Side-chain substitutions in a minibinder against a glucose-specific EIIA component

The target is the PTS system glucose-specific EIIA component from the Alteromonas/Salinimonas group.

Target sequence: MSAASEKSTGLRIVTVPVPLSGRPCEASASSLGEILALFKIGCLLKVTGNQVLAPLDGTITDIDSSQLSVKLKADNGLQLWIKVSEVSLQGHGAGCFTRVKVKDRVKAAEVLFQFNPAMLKLAGALPFARVIITNGQKIERFETTKARQCLAFEDTLFTLYV

Starting sequence of the 86-residue minibinder: GMTEEEIEEKLKRAPEKARIIIREALYIFKDNPEVKRKLYELLERFFKKVLAGEGGDEDYEELLREFKELVDENQEEEEEEEEEED

Here is the predicted structure of the unmutated complex.
Amino acid sequence: MSAASEKSTGLRIVTVPVPLSGRPCEASASSLGEILALFKIGCLLKVTGNQVLAPLDGTITDIDSSQLSVKLKADNGLQLWIKVSEVSLQGHGAGCFTRVKVKDRVKAAEVLFQFNPAMLKLAGALPFARVIITNGQKIERFETTKARQCLAFEDTLFTLYV
Amino acid sequence: GMTEEEIEEKLKRAPEKARIIIREALYIFKDNPEVKRKLYELLERFFKKVLAGEGGDEDYEELLREFKELVDENQEEEEEEEEEED
């Protein structure tokens, strides 16, 4: 039983769905997580899926298939940066198929790009991804999922109290 | 100031953690000239210390704090852009 997205105590609740199936892990589990030292709200995922979905309605502000990276400006004002790194470090861009381009409007759950699971295995390490809210530095209260496994779009990654 | 080529050369000598963070910060702000300029200024001061043999863990921690401040500043700049668009 969930309250509406807004509580009577004056806090608004904003949720961000998981954009890529994976297992949340400590930032130290991969070099991809090092940049989380600069961003207040972010999560490193041990990848179990092969697609990155738009977590929210918005506009694509950057996409780079060689870096397995996409930036989204959501209609609710959040700015998100999603990167799948292990392929980019050793097999950069190979087997990545983007479905959108810069300035495209996207709807929640729309596939932004796909990647080849076999290329992740060839990297010789468990593949990782990170999801960062790049404009969340002033958000004082938030929660990152405590789930051990997240399914893309079905599970919530971040809950923000603004 | 330092060129991109000079920065890349010096990054090869930086500790791995700092090198990763610096490269990623340069990537995310590649299309923001003012933030990019400020990053280059921070890197120039930092690499002067490394070349002089004075750089240590404290200097890398300070650099990371300054990079975090730039991330916060970019959020403010993006708010200004949003107000100006349309």
């Amino acid at each position: 039983m969930s309250a509406a997205s807004e509580k009577s105590t004056g806090l608004r609740i904003v949720t961000v769905p998981v954009p890529l199936s994976g297992r949340p892990c400590e930032a130290s589990a991969s070099s991809l997580g090092e940049i989380l030292a600069l961003f207040k709200i972010g999560c490193l995922l041990k990848v179990t899926g092969n697609q990155v979905l738009a977590p929210l309605d918005g506009t694509i502000t950057d996409i780079d298939s060689s870096q397995l990276s996409v930036k989204l400006k959501a209609d609710n004002g959040l700015q998100l940066w999603i990167k799948v790194s292990e392929v980019s470090l050793q097999g950069h861009g190979a087997g990545c198929f983007t479905r959108v381009k810069v300035k495209d409007r996207v709807k929640a759950a729309e596939v932004l790009f796909q990647f080849n699971p076999a290329m992740l295995k060839l990297a010789g390490a468990l593949p990782f991804a990170r999801v960062i809210i790049t404009n969340g530095q002033k958000i004082e209260r938030f929660e990152t999922t405590k789930a051990r496994q997240c399914l893309a779009f079905e599970d919530t990654l971040f809950t923000l109290y603004v | 100031g330092m060129t991109e080529e000079e920065i890349e050369e010096k990054l090869k000598r930086a500790p791995e953690k700092a090198r990763i963070i610096i490269r990623e910060a340069l990537y995310i702000f590649k299309d923001n000239p003012e933030v990019k300029r400020k990053l280059y200024e921070l890197l120039e001061r930092f690499f002067k210390k490394v070349l002089a043999g004075e750089g240590g863990d404290e200097d890398y921690e300070e650099l990371l704090r300054e990079f975090k401040e730039l991330v916060d500043e970019n959020q403010e700049e993006e708010e200004e852009e949003e107000e100006e668009e349309d």

All structures and outcomes described here are computed predictions, not laboratory measurements.

The first substitution in the binder, E24Q, is expected to lower affinity for the target. E24, in binder helix 2, lies against target I35 and forms a salt bridge with target R130. Glutamine is similar in size but uncharged, which suggests that the charge matters, although the mutant cannot be placed reliably on the target. The starting sequence remains the working design.

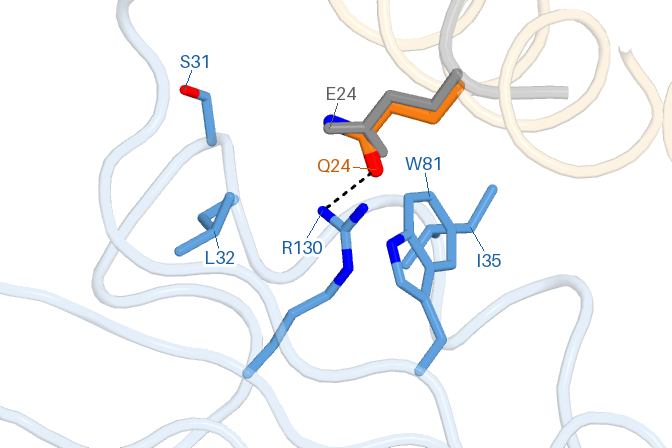
Close-up of E24Q, with the old side chain in gray, the new one in orange and target S31, L32, I35, W81 and R130 in blue. The close-ups each come from a single predicted structure, whose polar contacts are dashed; a bond that most other predictions lack is treated as absent in the text.

Relative to the working design, K17T is predicted to disfavor complex formation. K17, also in helix 2, rests against target E34. Threonine is shorter, neutral and less suited to a helix, and any of these could contribute, but the mutant yields no dependable binding geometry to examine. Lysine is retained.

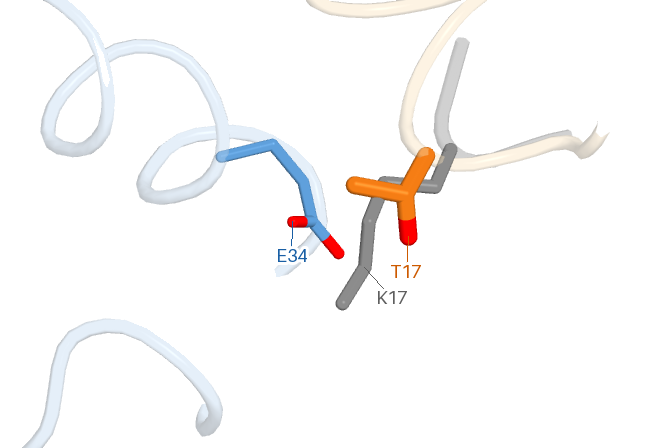
Close-up of K17T beside target E34.

Carrying E85I, the binder is predicted to bind the target about as before. Position 85 lies in the binder's acidic tail, where neither side chain makes a lasting target contact. Binder K68 loses its contact with target L38 at no apparent cost. The substitution is not kept.

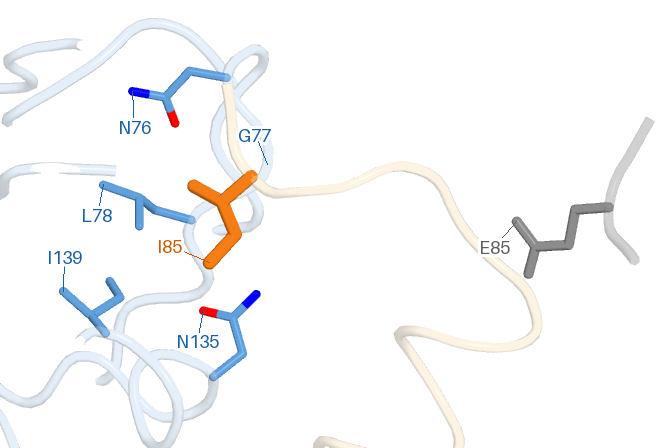
Close-up of E85I, with the old binder laid onto the new pose, showing target N76, G77, L78, N135 and I139.

With D72N, the modelled complex seems about as tightly bound. In binder helix 4, D72 lies against target Q137 and hydrogen bonds to it. Asparagine preserves the hydrogen bond, so the negative charge appears dispensable. The working design is unchanged.

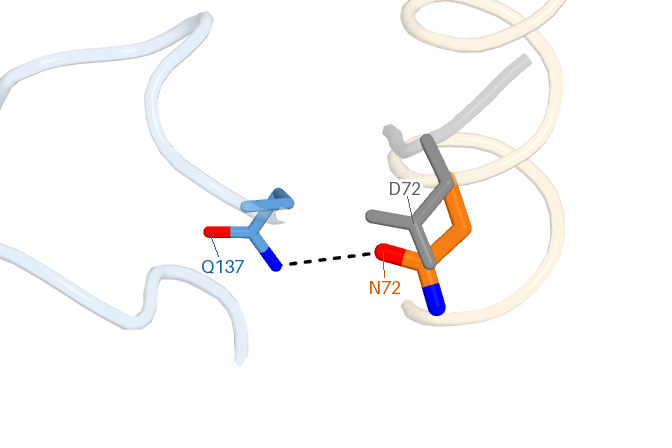
Close-up of D72N beside target Q137.

Predicted binding by the I21Y mutant falls far behind that of the working design. I21, in helix 2, sits against E34 and L38 on a target helix. A rigid tyrosine ring may be too bulky for this space, though the mutant's placement is too uncertain to show a clash. It is discarded.

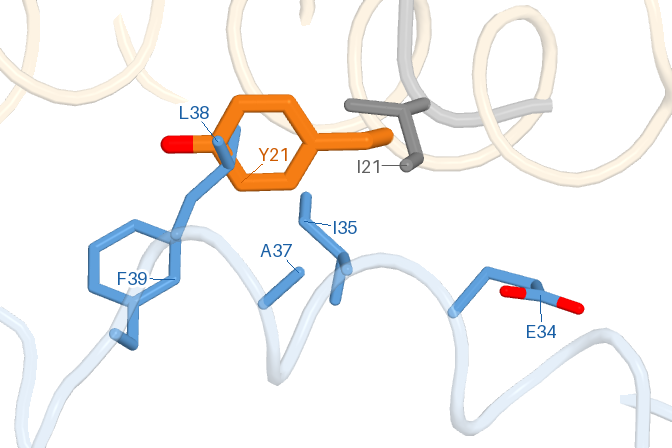
Close-up of I21Y, with the mutant laid onto the earlier design's pose, showing target E34, I35, A37, L38 and F39.

The computed effect of L64M on binding is roughly neutral. L64, in helix 4, only grazes target L38, whereas methionine settles against it. Meanwhile, binder I21 loses contact with that leucine, binder Q75 shifts a hydrogen bond from the backbone of target N135 to that of G136, and binder E78 gains a salt bridge with target K73. These changes may offset one another, and the substitution is not adopted.

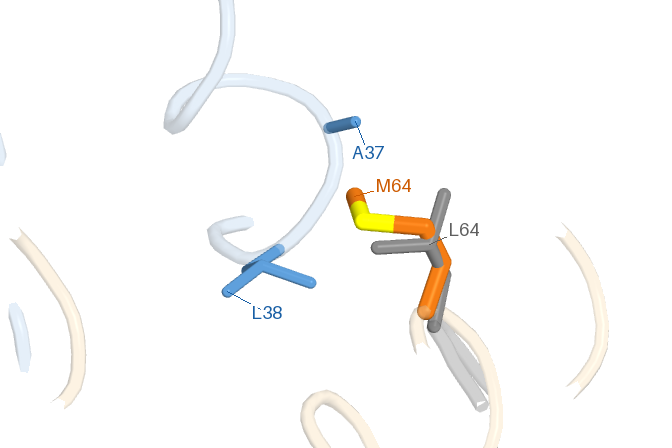
Close-up of L64M with target A37 and L38.

E24D in the binder is expected to raise affinity for the target. Aspartate keeps both the contact with target I35 and the salt bridge with target R130, while binder L64 replaces K68 against target L38. Taken with E24Q, this suggests that the site prefers a negative charge, and that a shorter, less flexible side chain presents it better. This mutant becomes the working design.

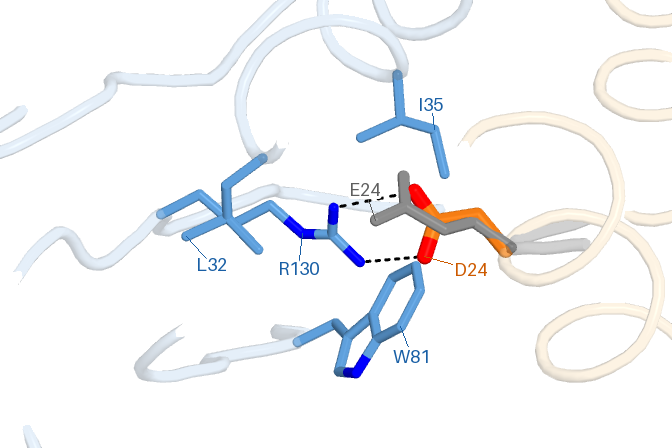
Close-up of E24D with target L32, I35, W81 and R130.

Relative to the new working design, D72H is predicted to leave complex formation essentially unaffected. Aspartate hydrogen bonds to target Q137, whereas histidine merely brushes it. Since neither this substitution nor D72N makes a clear difference, both the charge and the hydrogen bond seem to contribute little. D72 stays.

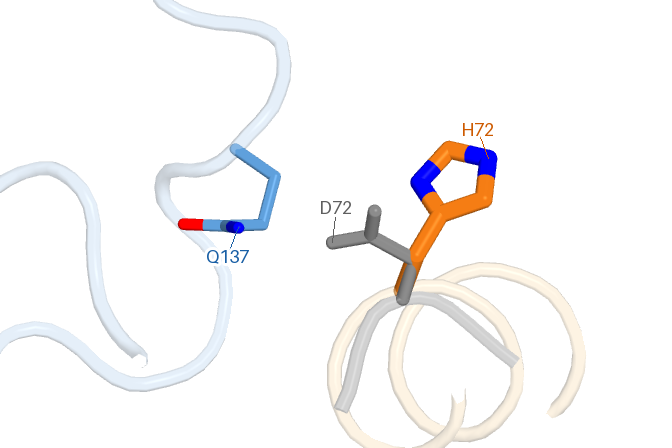
Close-up of D72H beside target Q137.

Carrying L64K, the binder is predicted to bind the target more readily. Leucine's nonpolar contact with target L38 gives way to a salt bridge between lysine and target E34, and binder K68 returns to target L38. Methionine brought no benefit here, so pairing with the acidic side chain is a plausible source of the gain. L64K joins E24D in the working design.

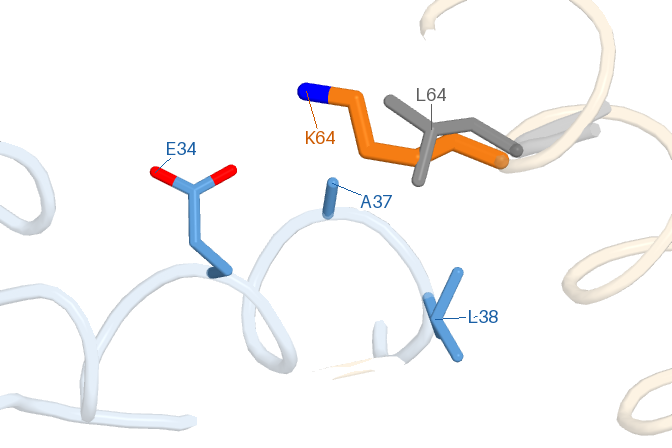
Close-up of L64K with target E34, A37 and L38.

With Y27L, the modelled complex seems more loosely bound. From helix 2, Y27 reaches the target's strands, lying against W81 and hydrogen bonding to D62. Leucine still meets target W81 but cannot make that bond. The loss may reflect the missing hydroxyl, the missing aromatic ring or both, and tyrosine is retained.

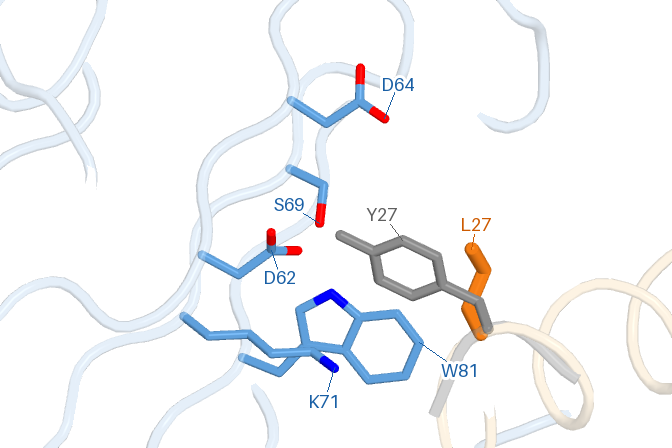
Close-up of Y27L with target D62, D64, S69, K71 and W81.

Predicted binding by the I21M mutant far surpasses that of the working design. Isoleucine at this stage contacts target E34, I35 and L38, and methionine keeps only E34 and L38. The new contacts arise nearby on helix 2: binder E16 hydrogen bonds to target S31, binder K17 meets the same serine, and binder I20 reaches target L32. Binder E16 also escapes the like charge of target E86. A flexible, unbranched side chain may let the helix seat better than branched isoleucine or bulky tyrosine allows. I21M is carried forward.

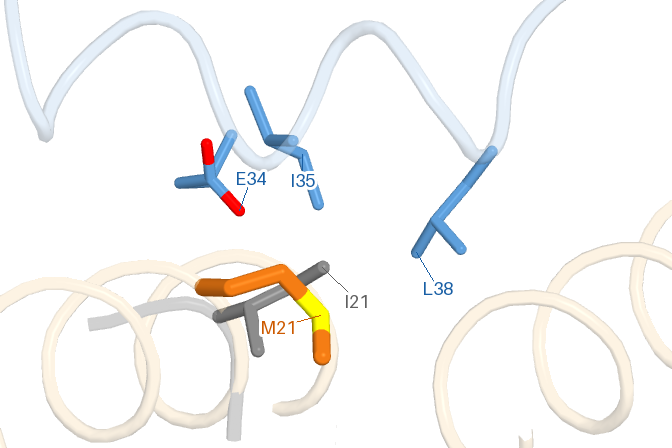
Close-up of I21M with target E34, I35 and L38.

The computed effect of I20F, judged against the working design, is a reduction in binding. I20 rests on target S31 and L32, whereas phenylalanine contacts target S31 and E86. Binder E16 and K17 both lose hold of target S31, although binder I28 gains a contact with target K71. The larger ring probably unsettles this end of helix 2, and it is not adopted.

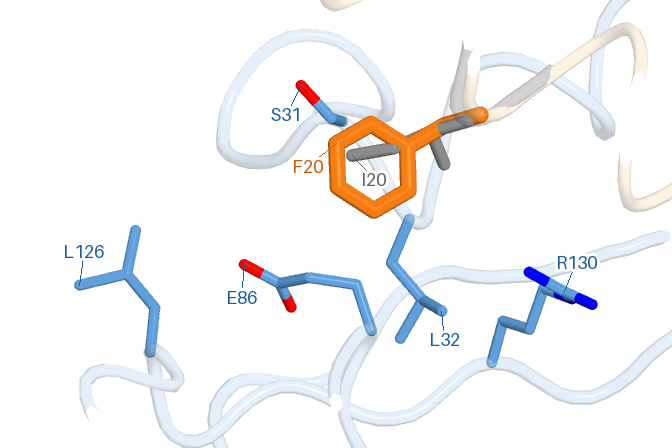
Close-up of I20F with target S31, L32, E86, L126 and R130.

F67Y in the binder is expected to lower affinity for the target sharply. Either ring, projecting from helix 4, lies against target L38. Binder V71 gains a contact with that leucine, but binder E16 loses its hydrogen bond to target S31, binder K17 leaves the same serine, and binder F29 parts from target F39. The ring's own contacts do not explain so large a drop; the added hydroxyl may be poorly accommodated in nonpolar surroundings and shift the helices. F67 stays.

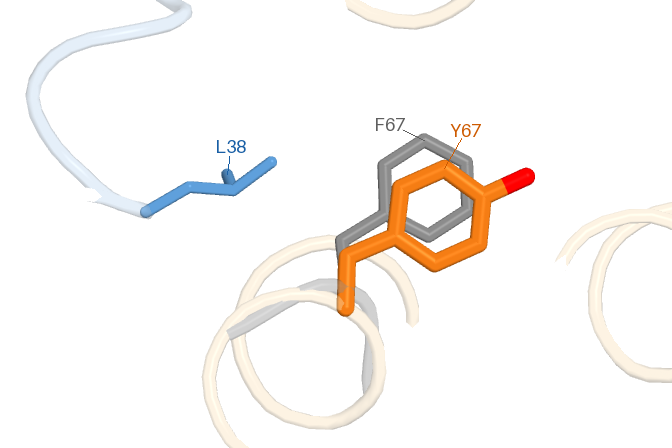
Close-up of F67Y beside target L38.

Relative to the working design, E76Q is predicted to make little difference to complex formation. E76, in helix 4, forms a salt bridge with target K138 in the starting complex but by now scarcely reaches it. Glutamine hydrogen bonds to that lysine, and binder Q75 gains a hydrogen bond to the backbone of target N135. Competition from water may limit the value of these bonds. The substitution is not kept.

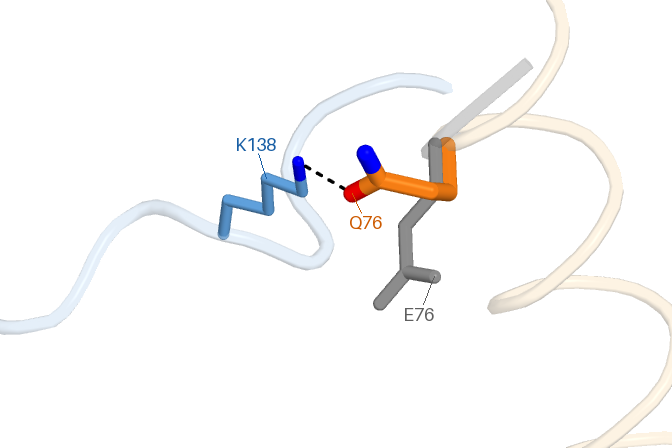
Close-up of E76Q beside target K138.

Carrying I20R, the binder is predicted to bind the target less readily. Arginine keeps the contact with target S31 but exchanges target L32 for E86, to whose backbone it hydrogen bonds. As with I20F, binder E16 and K17 separate from target S31. Two chemically different side chains thus cause similar losses, which points to size as the likely problem. Isoleucine is retained.

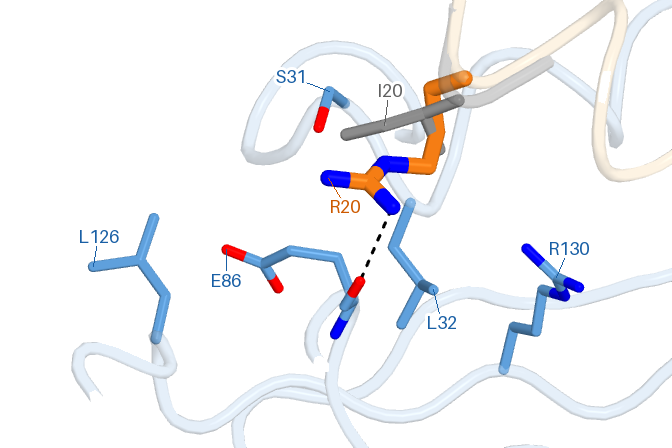
Close-up of I20R with target S31, L32, E86, L126 and R130.

With Q75R, the modelled complex seems far more loosely bound. Q75, in helix 4, lies against N135 and Q137 in a target loop and hydrogen bonds to the backbone of target T134. Arginine touches the same residues without making that bond. Binder V71 gains target L38, but binder I20, Y27 and I28 lose target L32, S69 and I35, respectively. The longer, charged side chain may fit the loop poorly and disturb the seating of helix 2. The mutant is discarded.

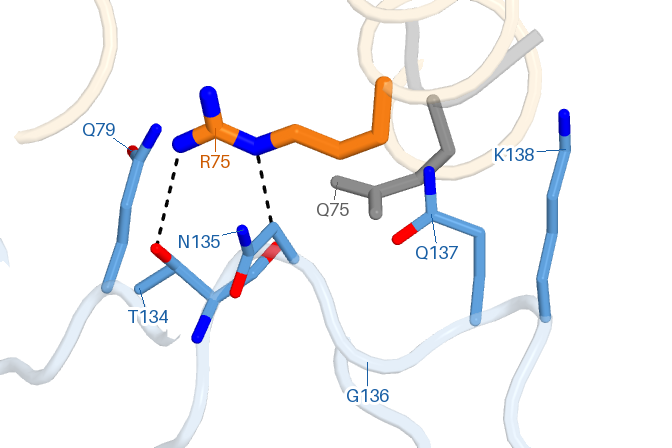
Close-up of Q75R with target Q79, T134, N135, G136, Q137 and K138.

The best design overall combines I21M/E24D/L64K. It is predicted to bind far better than the starting design, and its interface is modelled with confidence.

Final sequence: GMTEEEIEEKLKRAPEKARIMIRDALYIFKDNPEVKRKLYELLERFFKKVLAGEGGDEDYEELKREFKELVDENQEEEEEEEEEED

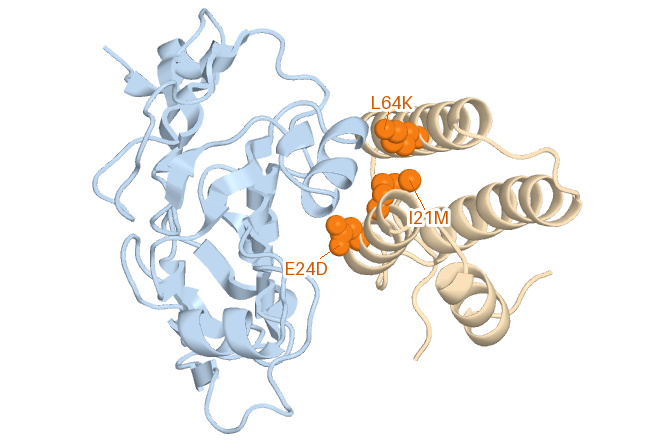
The whole final complex, with the target in pale blue, the binder in pale orange and the I21M/E24D/L64K side chains as orange spheres.

The predictions favor a binder whose helices 2 and 4 cover the target's nonpolar I35, L38, F39 and W81 while pairing with the charges around them. On binder helix 2, they favor a compact hydrophobic residue at position 20 against target S31 and L32, a flexible methionine at 21 against target E34 and L38, a short acidic residue at 24 for target R130, and a tyrosine at 27 spanning target W81 and D62. Lysine is preferred to threonine at 17. On binder helix 4, they favor lysine at 64 for target E34, phenylalanine at 67 against target L38, and glutamine at 75 to bond with the backbone of the target loop.

Binder positions 72, 76 and 85 tolerate the substitutions tried but gain nothing from them. The predictions argue against enlarging residue 20, placing tyrosine at 21 or 67, neutralizing 24, reducing 27 to leucine, or exchanging the amide at 75 for arginine.